Engineer: The target is [ribosomal protein bS18]-alanine N-acetyltransferase from Alphaproteobacteria, possibly just one domain, with this sequence: MKLAEPADAALLAAIHAASFAPLERWSDASFSELLGMNGTQALVSGEEGFVMLRLTGDEAEIITLAVRPDFRRAGLGRALMEAAMRVAAIQGGAVMFLEVAEGNEAARRLYASLGFEEVGRRKNYYPDGQAARVLRFPLVGEG

The starting design is an 85-residue minibinder: RRRYYDEEIDYSKYYALAAEALEALLAQNPDDDDDYRYRLFPLFPDGDYVYVLAEFYEGDSVFAARIRINIDDNSYRIYGPAEER

Co-folded model of the target and the binder:
């Protein structure tokens, strides 16, 4: 895996477009904006997947996780998440949060297997009105 | 125990505020057609703020901005668009 550079915005957009339904896809311009955010970084595995995270203070958050639609293995999604969790912990993160659509069963199973616990819910989080579950993972033991 | 999961946040009002903010920005170059093309996406909240990612279109070009909305008073600020390098 490698750390994405600003020039990788098009690569991230291509992976994202292959991974999400048309109305959920983010553009090159969006990834350029996101990569410019303070504390934001992305870990990329070839052209197959990436994870984008933001670390602000001691709190990390997953902005998006994308794996190509020929999901040949849940192993890449897990490997990307484990890498993001390690990077966040090394950089001083104490806790990681993420949001996942209530209807995204595959992602919810992945996050549960990694030890994420549900701590909240957001109504109408997505533009289509679907709620999100808020999940949390402690990056340090007794933090 | 973080404020944003101890507090039920309904994002529908934030999409309305973000749309208003973006439409005001885009109206700086008005034409006779009020049909602005844009798409809004949620971003993870940060402290006292909610963020909305906006994509908007001008001819064949796509631009992106972030709209930051204060949870307590609904004031907002637009960041971007960033130019590609």
């Amino acid at each position: 895996m490698k750390l994405a550079e600003p020039a990788d915005a098009a690569l991230l957009a291509a992976i994202h477009a292959a991974s999400f339904a048309p109305l959920e896809r983010w553009s090159d311009a969006s990834f350029s904006e996101l990569l410019g955010m303070n504390g934001t970084q992305a870990l990329v595995s070839g052209e197959e997947g990436f994870v984008m995270l933001r670390l602000t203070g001691d709190e990390a958050e997953i902005i998006t996780l994308a794996v190509r639609p020929d999901f040949r293995r849940a192993g890449l999604g897990r490997a990307l998440m484990e890498a993001a969790m390690r990077v966040a912990a090394i950089q001083g993160g104490a806790v990681m949060f993420l949001e996942v659509a209530e209807g995204n069963e595959a992602a919810r199973r992945l996050y549960a297997s990694l030890g994420f616990e549900e701590v909240g819910r957001r109504k109408n989080y997505y533009p289509d009105g679907q709620a999100a579950r808020v999940l949390r993972f402690p990056l340090v033991g007794e933090g | 125990r973080r404020r944003y999961y101890d507090e039920e946040i309904d994002y529908s009002k934030y999409y309305a505020l973000a749309a208003e903010a973006l439409e005001a920005l885009l109206a700086q170059n008005p034409d006779d057609d009020d049909d602005y093309r844009y798409r809004l996406f949620p971003l993870f909240p940060d402290g006292d703020y909610v963020y909305v990612l906006a994509e908007f279109y001008e001819g064949d070009s796509v631009f992106a901005a972030r709209i930051r909305i204060n949870i307590d008073d609904n004031s907002y600020r637009i960041y971007g668009p960033a130019e590609e390098r």

How does it sit?

Analyst: Its opening loop and first helix follow the target's Arg122 to Pro127. Its sheet covers the target's Trp26 and the stretch from Ser27 to Met37, while binder Arg66 and Asp46 form salt bridges with target Glu33 and Arg54, respectively. All structures and outcomes here are computed predictions for the interface, not measurements.

Engineer: What happens with leucine in place of the binder's Phe41?

Analyst: Predicted affinity is higher, making this candidate the template, the design that further changes build on. On the first strand, phenylalanine rests against the target's Glu24 and Trp26. Leucine keeps only Trp26, which binder Pro42 now reaches too. The smaller hydrophobic side chain may let the binder settle around that ring.

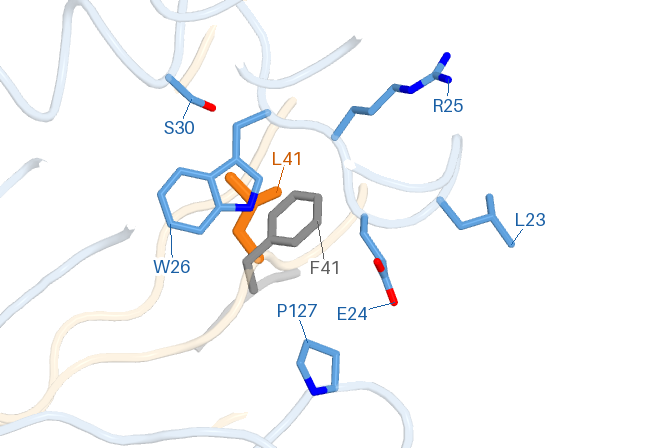
Leucine in place of Phe41 near target Glu24 and Trp26, with the old side chain gray, the new one orange and target residues blue. Throughout, dashed lines are the polar contacts of just the one model drawn; a bond that most other predictions lack is treated as absent in the text.

Engineer: And phenylalanine in place of Tyr5, leucine in place of Pro45 and isoleucine in place of Phe63?

Analyst: The calculation favors them, and all three enter the template. Loop residue 5 stays against the target's hydrophobic Phe97 and Val119 without its hydroxyl. Strand positions 45 and 63 only graze the target before and after, so no one change can take the credit.

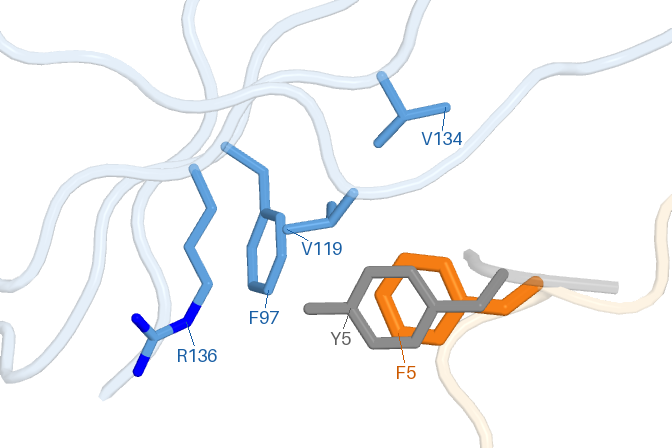
Phenylalanine in place of Tyr5, with target Phe97 and Val119.

Engineer: How about lysine in place of Leu40 and methionine in place of Arg66?

Analyst: Predicted affinity is much lower. On the fourth strand, methionine keeps arginine's contact with target Met37 but cannot form its salt bridge with Glu33. That is a plausible cause, although Lys40, hardly touching the target, could disturb the binder's own sheet.

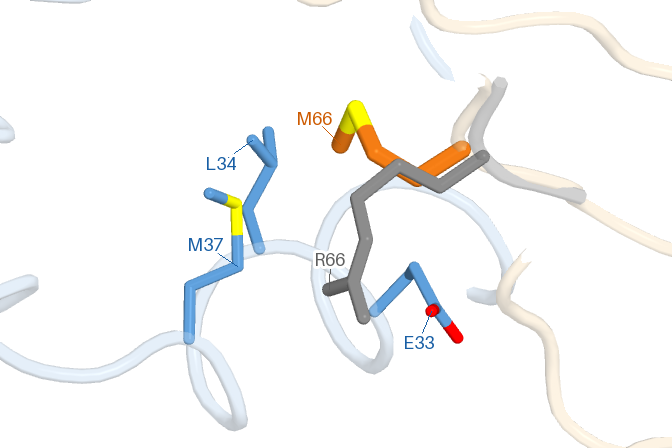
Methionine in place of Arg66, with target Glu33 and Met37.

Engineer: Take threonine in place of Glu7, lysine in place of Arg39 and proline in place of Leu43.

Analyst: That set is strongly disfavored by the calculation. Thr7 loses glutamate's hydrogen bond to the backbone of target Arg121. Lys39 bonds to the target backbone at Arg25 but, unlike arginine, not at Leu23. Pro43 keeps leucine's contacts with target Tyr125. This candidate cannot separate their effects.

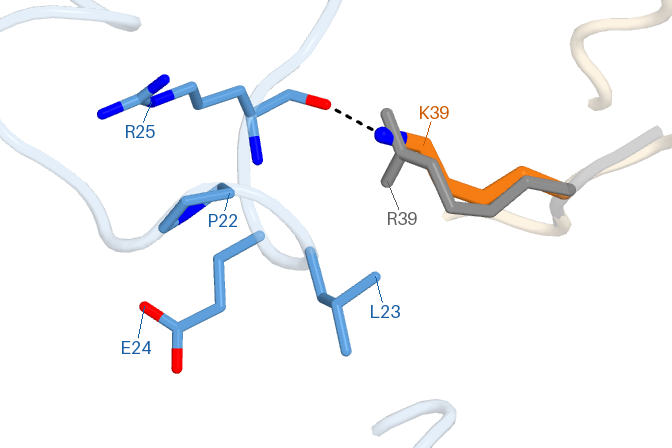
Lysine in place of Arg39, with target Leu23 and Arg25.

Engineer: What about glutamate in place of Tyr11, leucine in place of Pro42 and glutamate in place of Arg66?

Analyst: Predicted affinity falls sharply, and no reliable binding arrangement emerges. In the template, Tyr11 lies against target Arg122 and Tyr125, and Pro42 against Trp26, Tyr126 and Pro127. Glu66 would also face target Glu33, like charge against like. Any of these disruptions could matter.

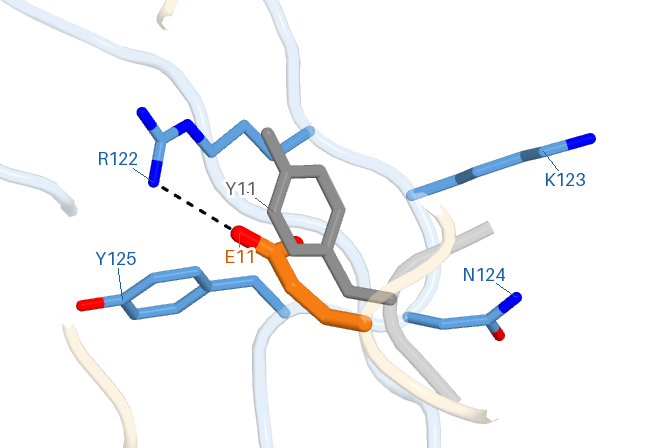
Glutamate in place of Tyr11, with target Arg122 to Tyr125.

Engineer: Suppose we have proline in place of Tyr4, valine in place of Tyr15 and alanine in place of Leu45.

Analyst: The calculation disfavors that candidate. Position 4 loses its hold on target Arg122. On the helix, Tyr15 lies along target Tyr125 to Pro127 and hydrogen-bonds to the backbone there, whereas short valine makes no lasting contact. Position 45 stays marginal, and new salt bridges elsewhere apparently fail to compensate.

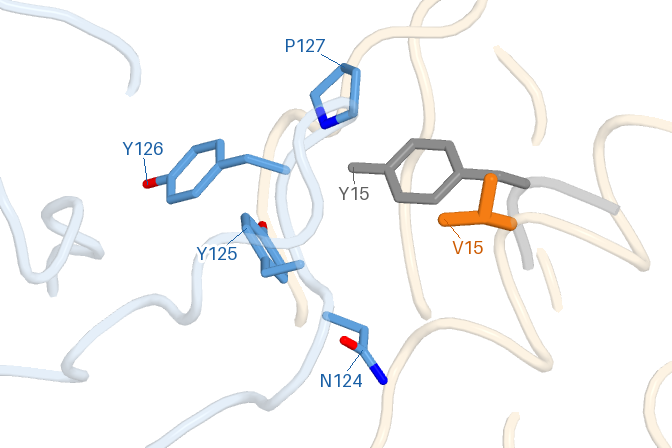
Valine in place of Tyr15, with target Tyr125 to Pro127.

Engineer: And proline in place of Leu43 alone?

Analyst: Predicted affinity is far lower. This loop residue retains both its packing and its backbone hydrogen bond with target Tyr125, while binder Arg66 loses its packing against target Glu33. The local contacts don't explain the drop; proline's rigid ring may strain this template's loop.

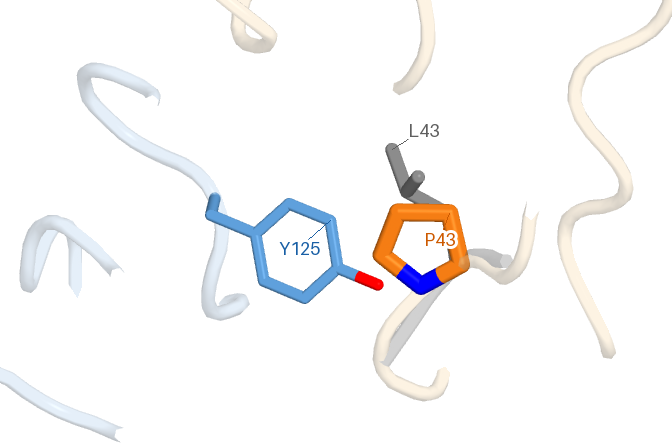
Proline in place of Leu43, with target Tyr125.

Engineer: What of lysine in place of Arg39 with isoleucine in place of Phe44?

Analyst: The pair is favored by the calculation and joins the template. Lys39 again bonds only to target Arg25. On the second strand, Ile44 keeps phenylalanine's contacts with target Met37 and Ile63 but gives up Leu34. Binder Leu45 now rests on target Tyr125, while binder Leu43 loses its hydrogen bond there. A compact side chain may fit this hydrophobic patch better, but neither change is isolated.

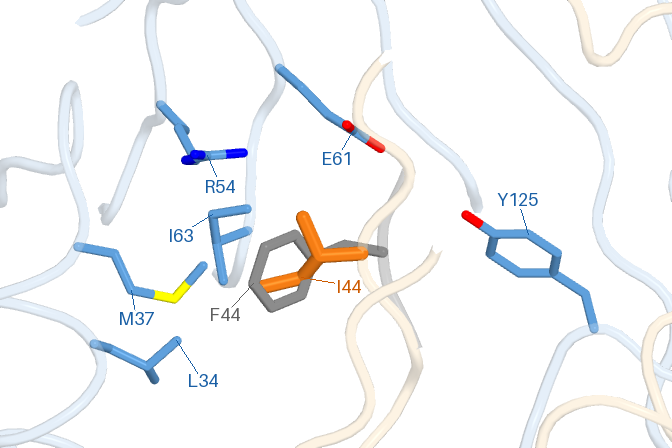
Isoleucine in place of Phe44, with target Leu34, Met37 and Ile63.

Engineer: On this template, what does proline in place of Leu43 do?

Analyst: Predicted affinity is essentially unchanged, so leucine stays. Proline restores the backbone hydrogen bond to target Tyr125, while binder Leu45 loses its packing there. The earlier penalty evidently depends on the surroundings, perhaps on neighboring residue 44.

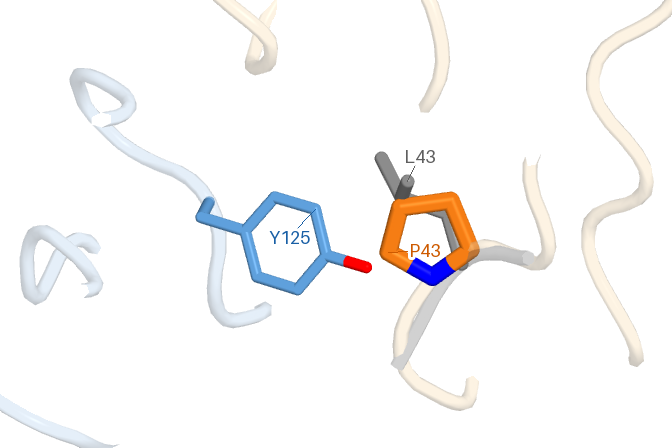
Proline in place of Leu43, beside target Tyr125.

Engineer: Consider arginine in place of Tyr4, arginine in place of Ser12 and proline in place of Leu43.

Analyst: These are disfavored by the calculation. Arg4 loses the backbone hydrogen bond to target Arg122, possibly through charge repulsion. Arg12 touches target Asn124 as serine does, and Pro43 again bonds to target Tyr125. Since proline alone is neutral here, suspicion falls on the arginines.

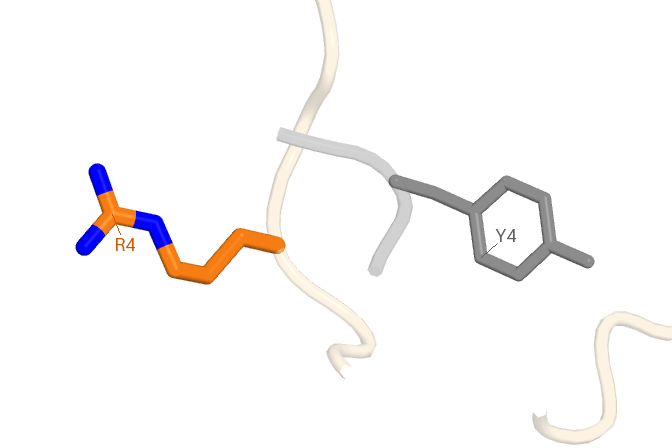
Arginine in place of Tyr4, with the old binder overlaid on the new pose and no target residue near enough to draw.

Engineer: How do lysine in place of Arg1, methionine in place of Phe5 and glutamine in place of Leu41 fare?

Analyst: They come out with much lower predicted affinity. Position 1 remains peripheral, but Met5 loses phenylalanine's contact with target Phe97, and binder Tyr4 and Glu7 lose their hydrogen bonds. Gln41 still meets target Trp26, though a polar amide probably suits that ring less than leucine.

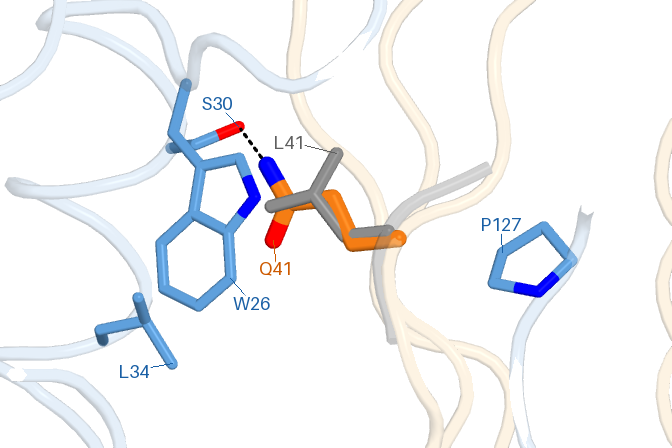
Glutamine in place of Leu41, with target Trp26.

Engineer: Does lysine in place of Glu84 matter?

Analyst: The calculation is indifferent, and the template stands. Neither side chain at this tail position makes lasting contact with the target, which probably explains why reversing the charge is tolerated.

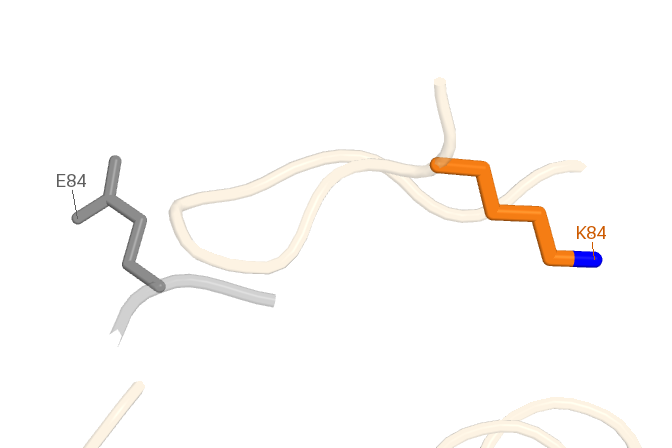
Lysine in place of Glu84, with the old binder superimposed on the new pose and no target residue close enough to show.

Engineer: And alanine in place of Asp34, glycine in place of Asn74 and glycine in place of Ala82?

Analyst: Predicted affinity stays about level, so none is kept. These binder positions have no stable contact with the target before or after. Binder Leu53 gains contact with target Ser30, without evident benefit.

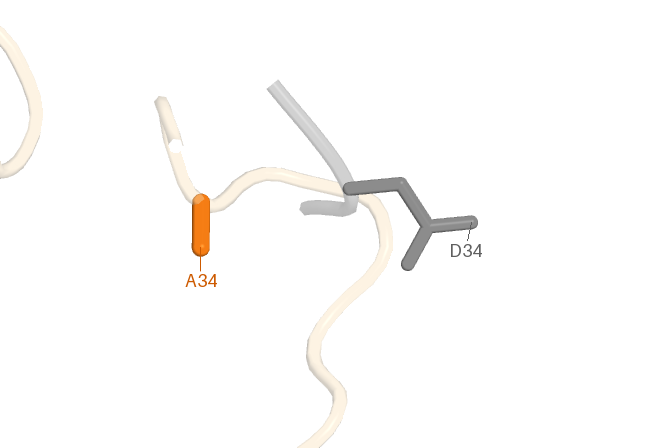
Alanine in place of Asp34, with the old binder overlaid on the new pose and no target residue within drawing range.

Engineer: What about leucine in place of Ile9, glutamine in place of Ser12 and tryptophan in place of Tyr15?

Analyst: The calculation strongly disfavors them. Position 9 loses only a glancing contact. Gln12 adds hydrogen bonds to the target backbone at Asn124 and Tyr126, and Trp15 keeps tyrosine's contacts. However, binder Pro42 leaves target Tyr126 and Pro127, and binder Asp10 loses its packing on Asn124. The larger helix residues may crowd out their neighbors.

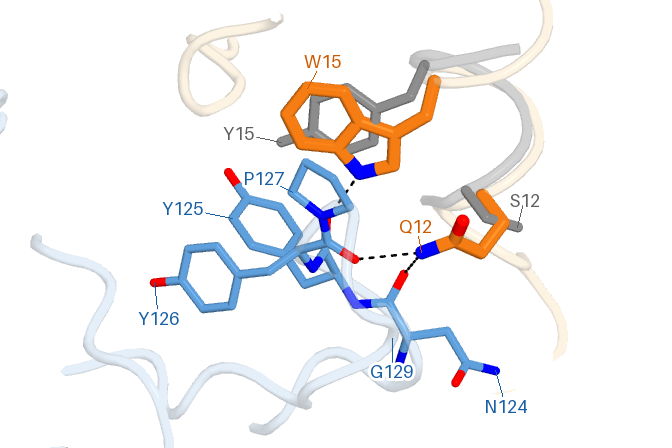
Tryptophan in place of Tyr15 and glutamine in place of Ser12, with target Asn124 to Pro127.

Engineer: Take serine in place of Arg1, arginine in place of Ser12 and alanine in place of Leu22.

Analyst: There is no real shift in predicted affinity, and the template stays. Position 1 still just brushes target Glu59, position 12 still meets target Asn124, and position 22 remains off the interface. Arg12 seems tolerable, which points toward Arg4 in the earlier candidate containing both.

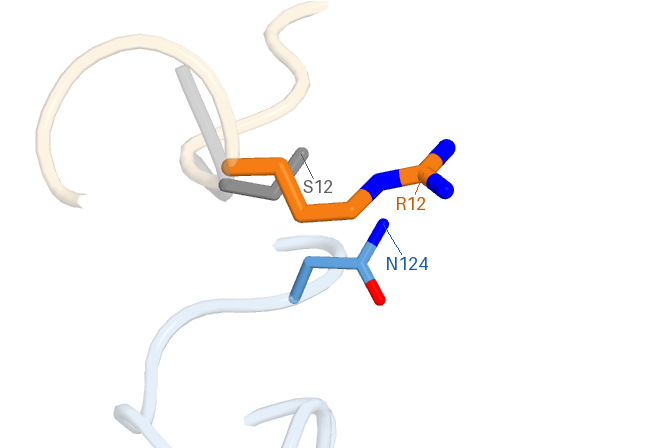
Arginine in place of Ser12, with target Asn124.

Engineer: What does phenylalanine in place of Ile9 bring?

Analyst: It is neither favored nor disfavored by the calculation, so isoleucine remains. Both only skim target Lys123. Binder Tyr4 loses its bond to target Arg122 and binder Phe5 its contact with Phe97, so those contacts are not always decisive.

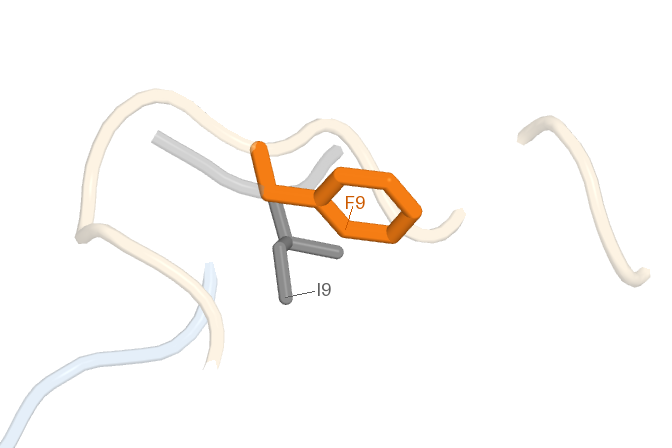
Phenylalanine in place of Ile9, with no target residue near enough to appear.

Engineer: And phenylalanine in place of Asp10, isoleucine in place of Tyr11 and isoleucine in place of Leu43?

Analyst: Predicted affinity drops steeply. Phe10 loses aspartate's hydrogen bond to target Asn124. Ile11 still touches target Arg122 and Tyr125 but loses the backbone pairing with Lys123, while Ile43 trades packing on Tyr125 for a backbone bond. Binder Tyr4 and Glu7 lose hydrogen bonds too, suggesting that the whole segment loosens.

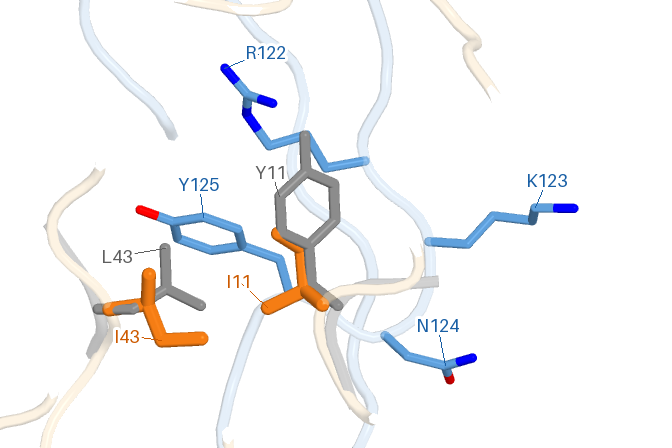
Isoleucine in place of Tyr11 and of Leu43, with target Arg122 to Tyr125.

Engineer: How about glycine in place of Ala82 by itself?

Analyst: It leaves predicted affinity about the same and isn't carried forward. This loop position has no persistent target contact either way.

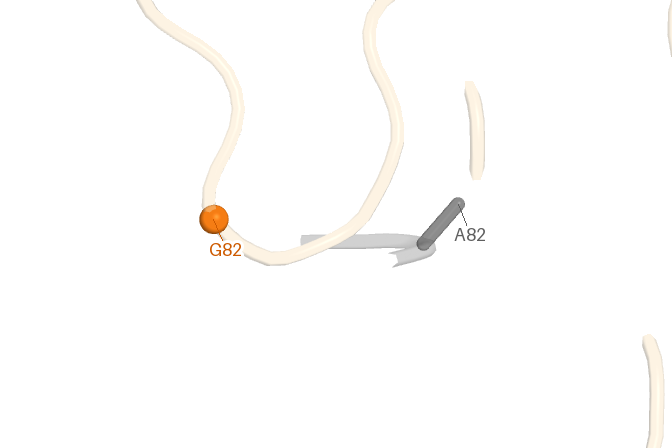
Glycine in place of Ala82, with the old binder laid over the new pose and no target residue close enough to draw.

Engineer: Which design comes out best overall?

Analyst: The template carrying Phe5, Lys39, Leu41, Ile44, Leu45 and Ile63. Its predicted affinity is far higher than the starting design's, and its interface is modelled confidently. Its sequence is: RRRYFDEEIDYSKYYALAAEALEALLAQNPDDDDDYRYKLLPLILDGDYVYVLAEFYEGDSVIAARIRINIDDNSYRIYGPAEER

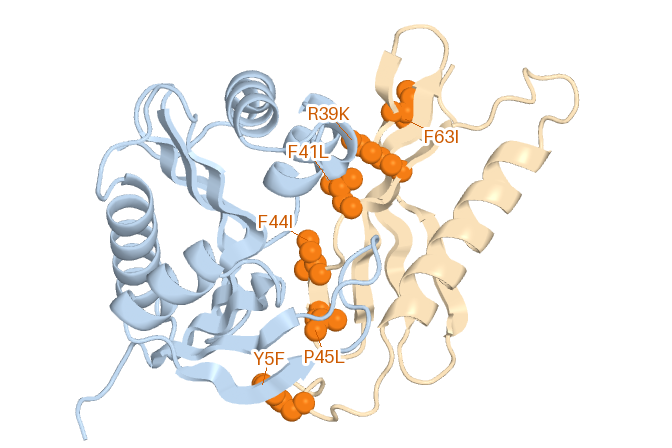
The whole final complex, with the target pale blue, the binder pale orange and side chains that differ from the start as orange spheres.

Engineer: So what does this target want from a binder?

Analyst: The predictions favor moderately sized hydrophobic side chains in the middle: binder Leu41 and Pro42 against target Trp26, Ile44 against Met37 and Ile63, and Leu43 and Leu45 against Tyr125. Of the retained changes, only Leu41 shows a benefit on its own.

Along the target's Arg121 to Pro127, they favor binder tyrosines at 4, 11 and 15, with Glu7 and Asp10 supplying hydrogen bonds, and nearby Phe5 meeting target Phe97. The best design also pairs binder Arg66 with target Glu33 and Asp46 with Arg54, while its Glu55 bonds to target Ser27 and Ser30, and its Lys39 to the backbone of Arg25.

They argue against removing the positive charge at binder position 66, replacing those tyrosines, making position 41 polar or enlarging 12 and 15 together, though all of that evidence comes from combined changes. Proline at 43 is costly or neutral depending on its surroundings, and changes at outlying positions such as 82 and 84 offer no predicted gain.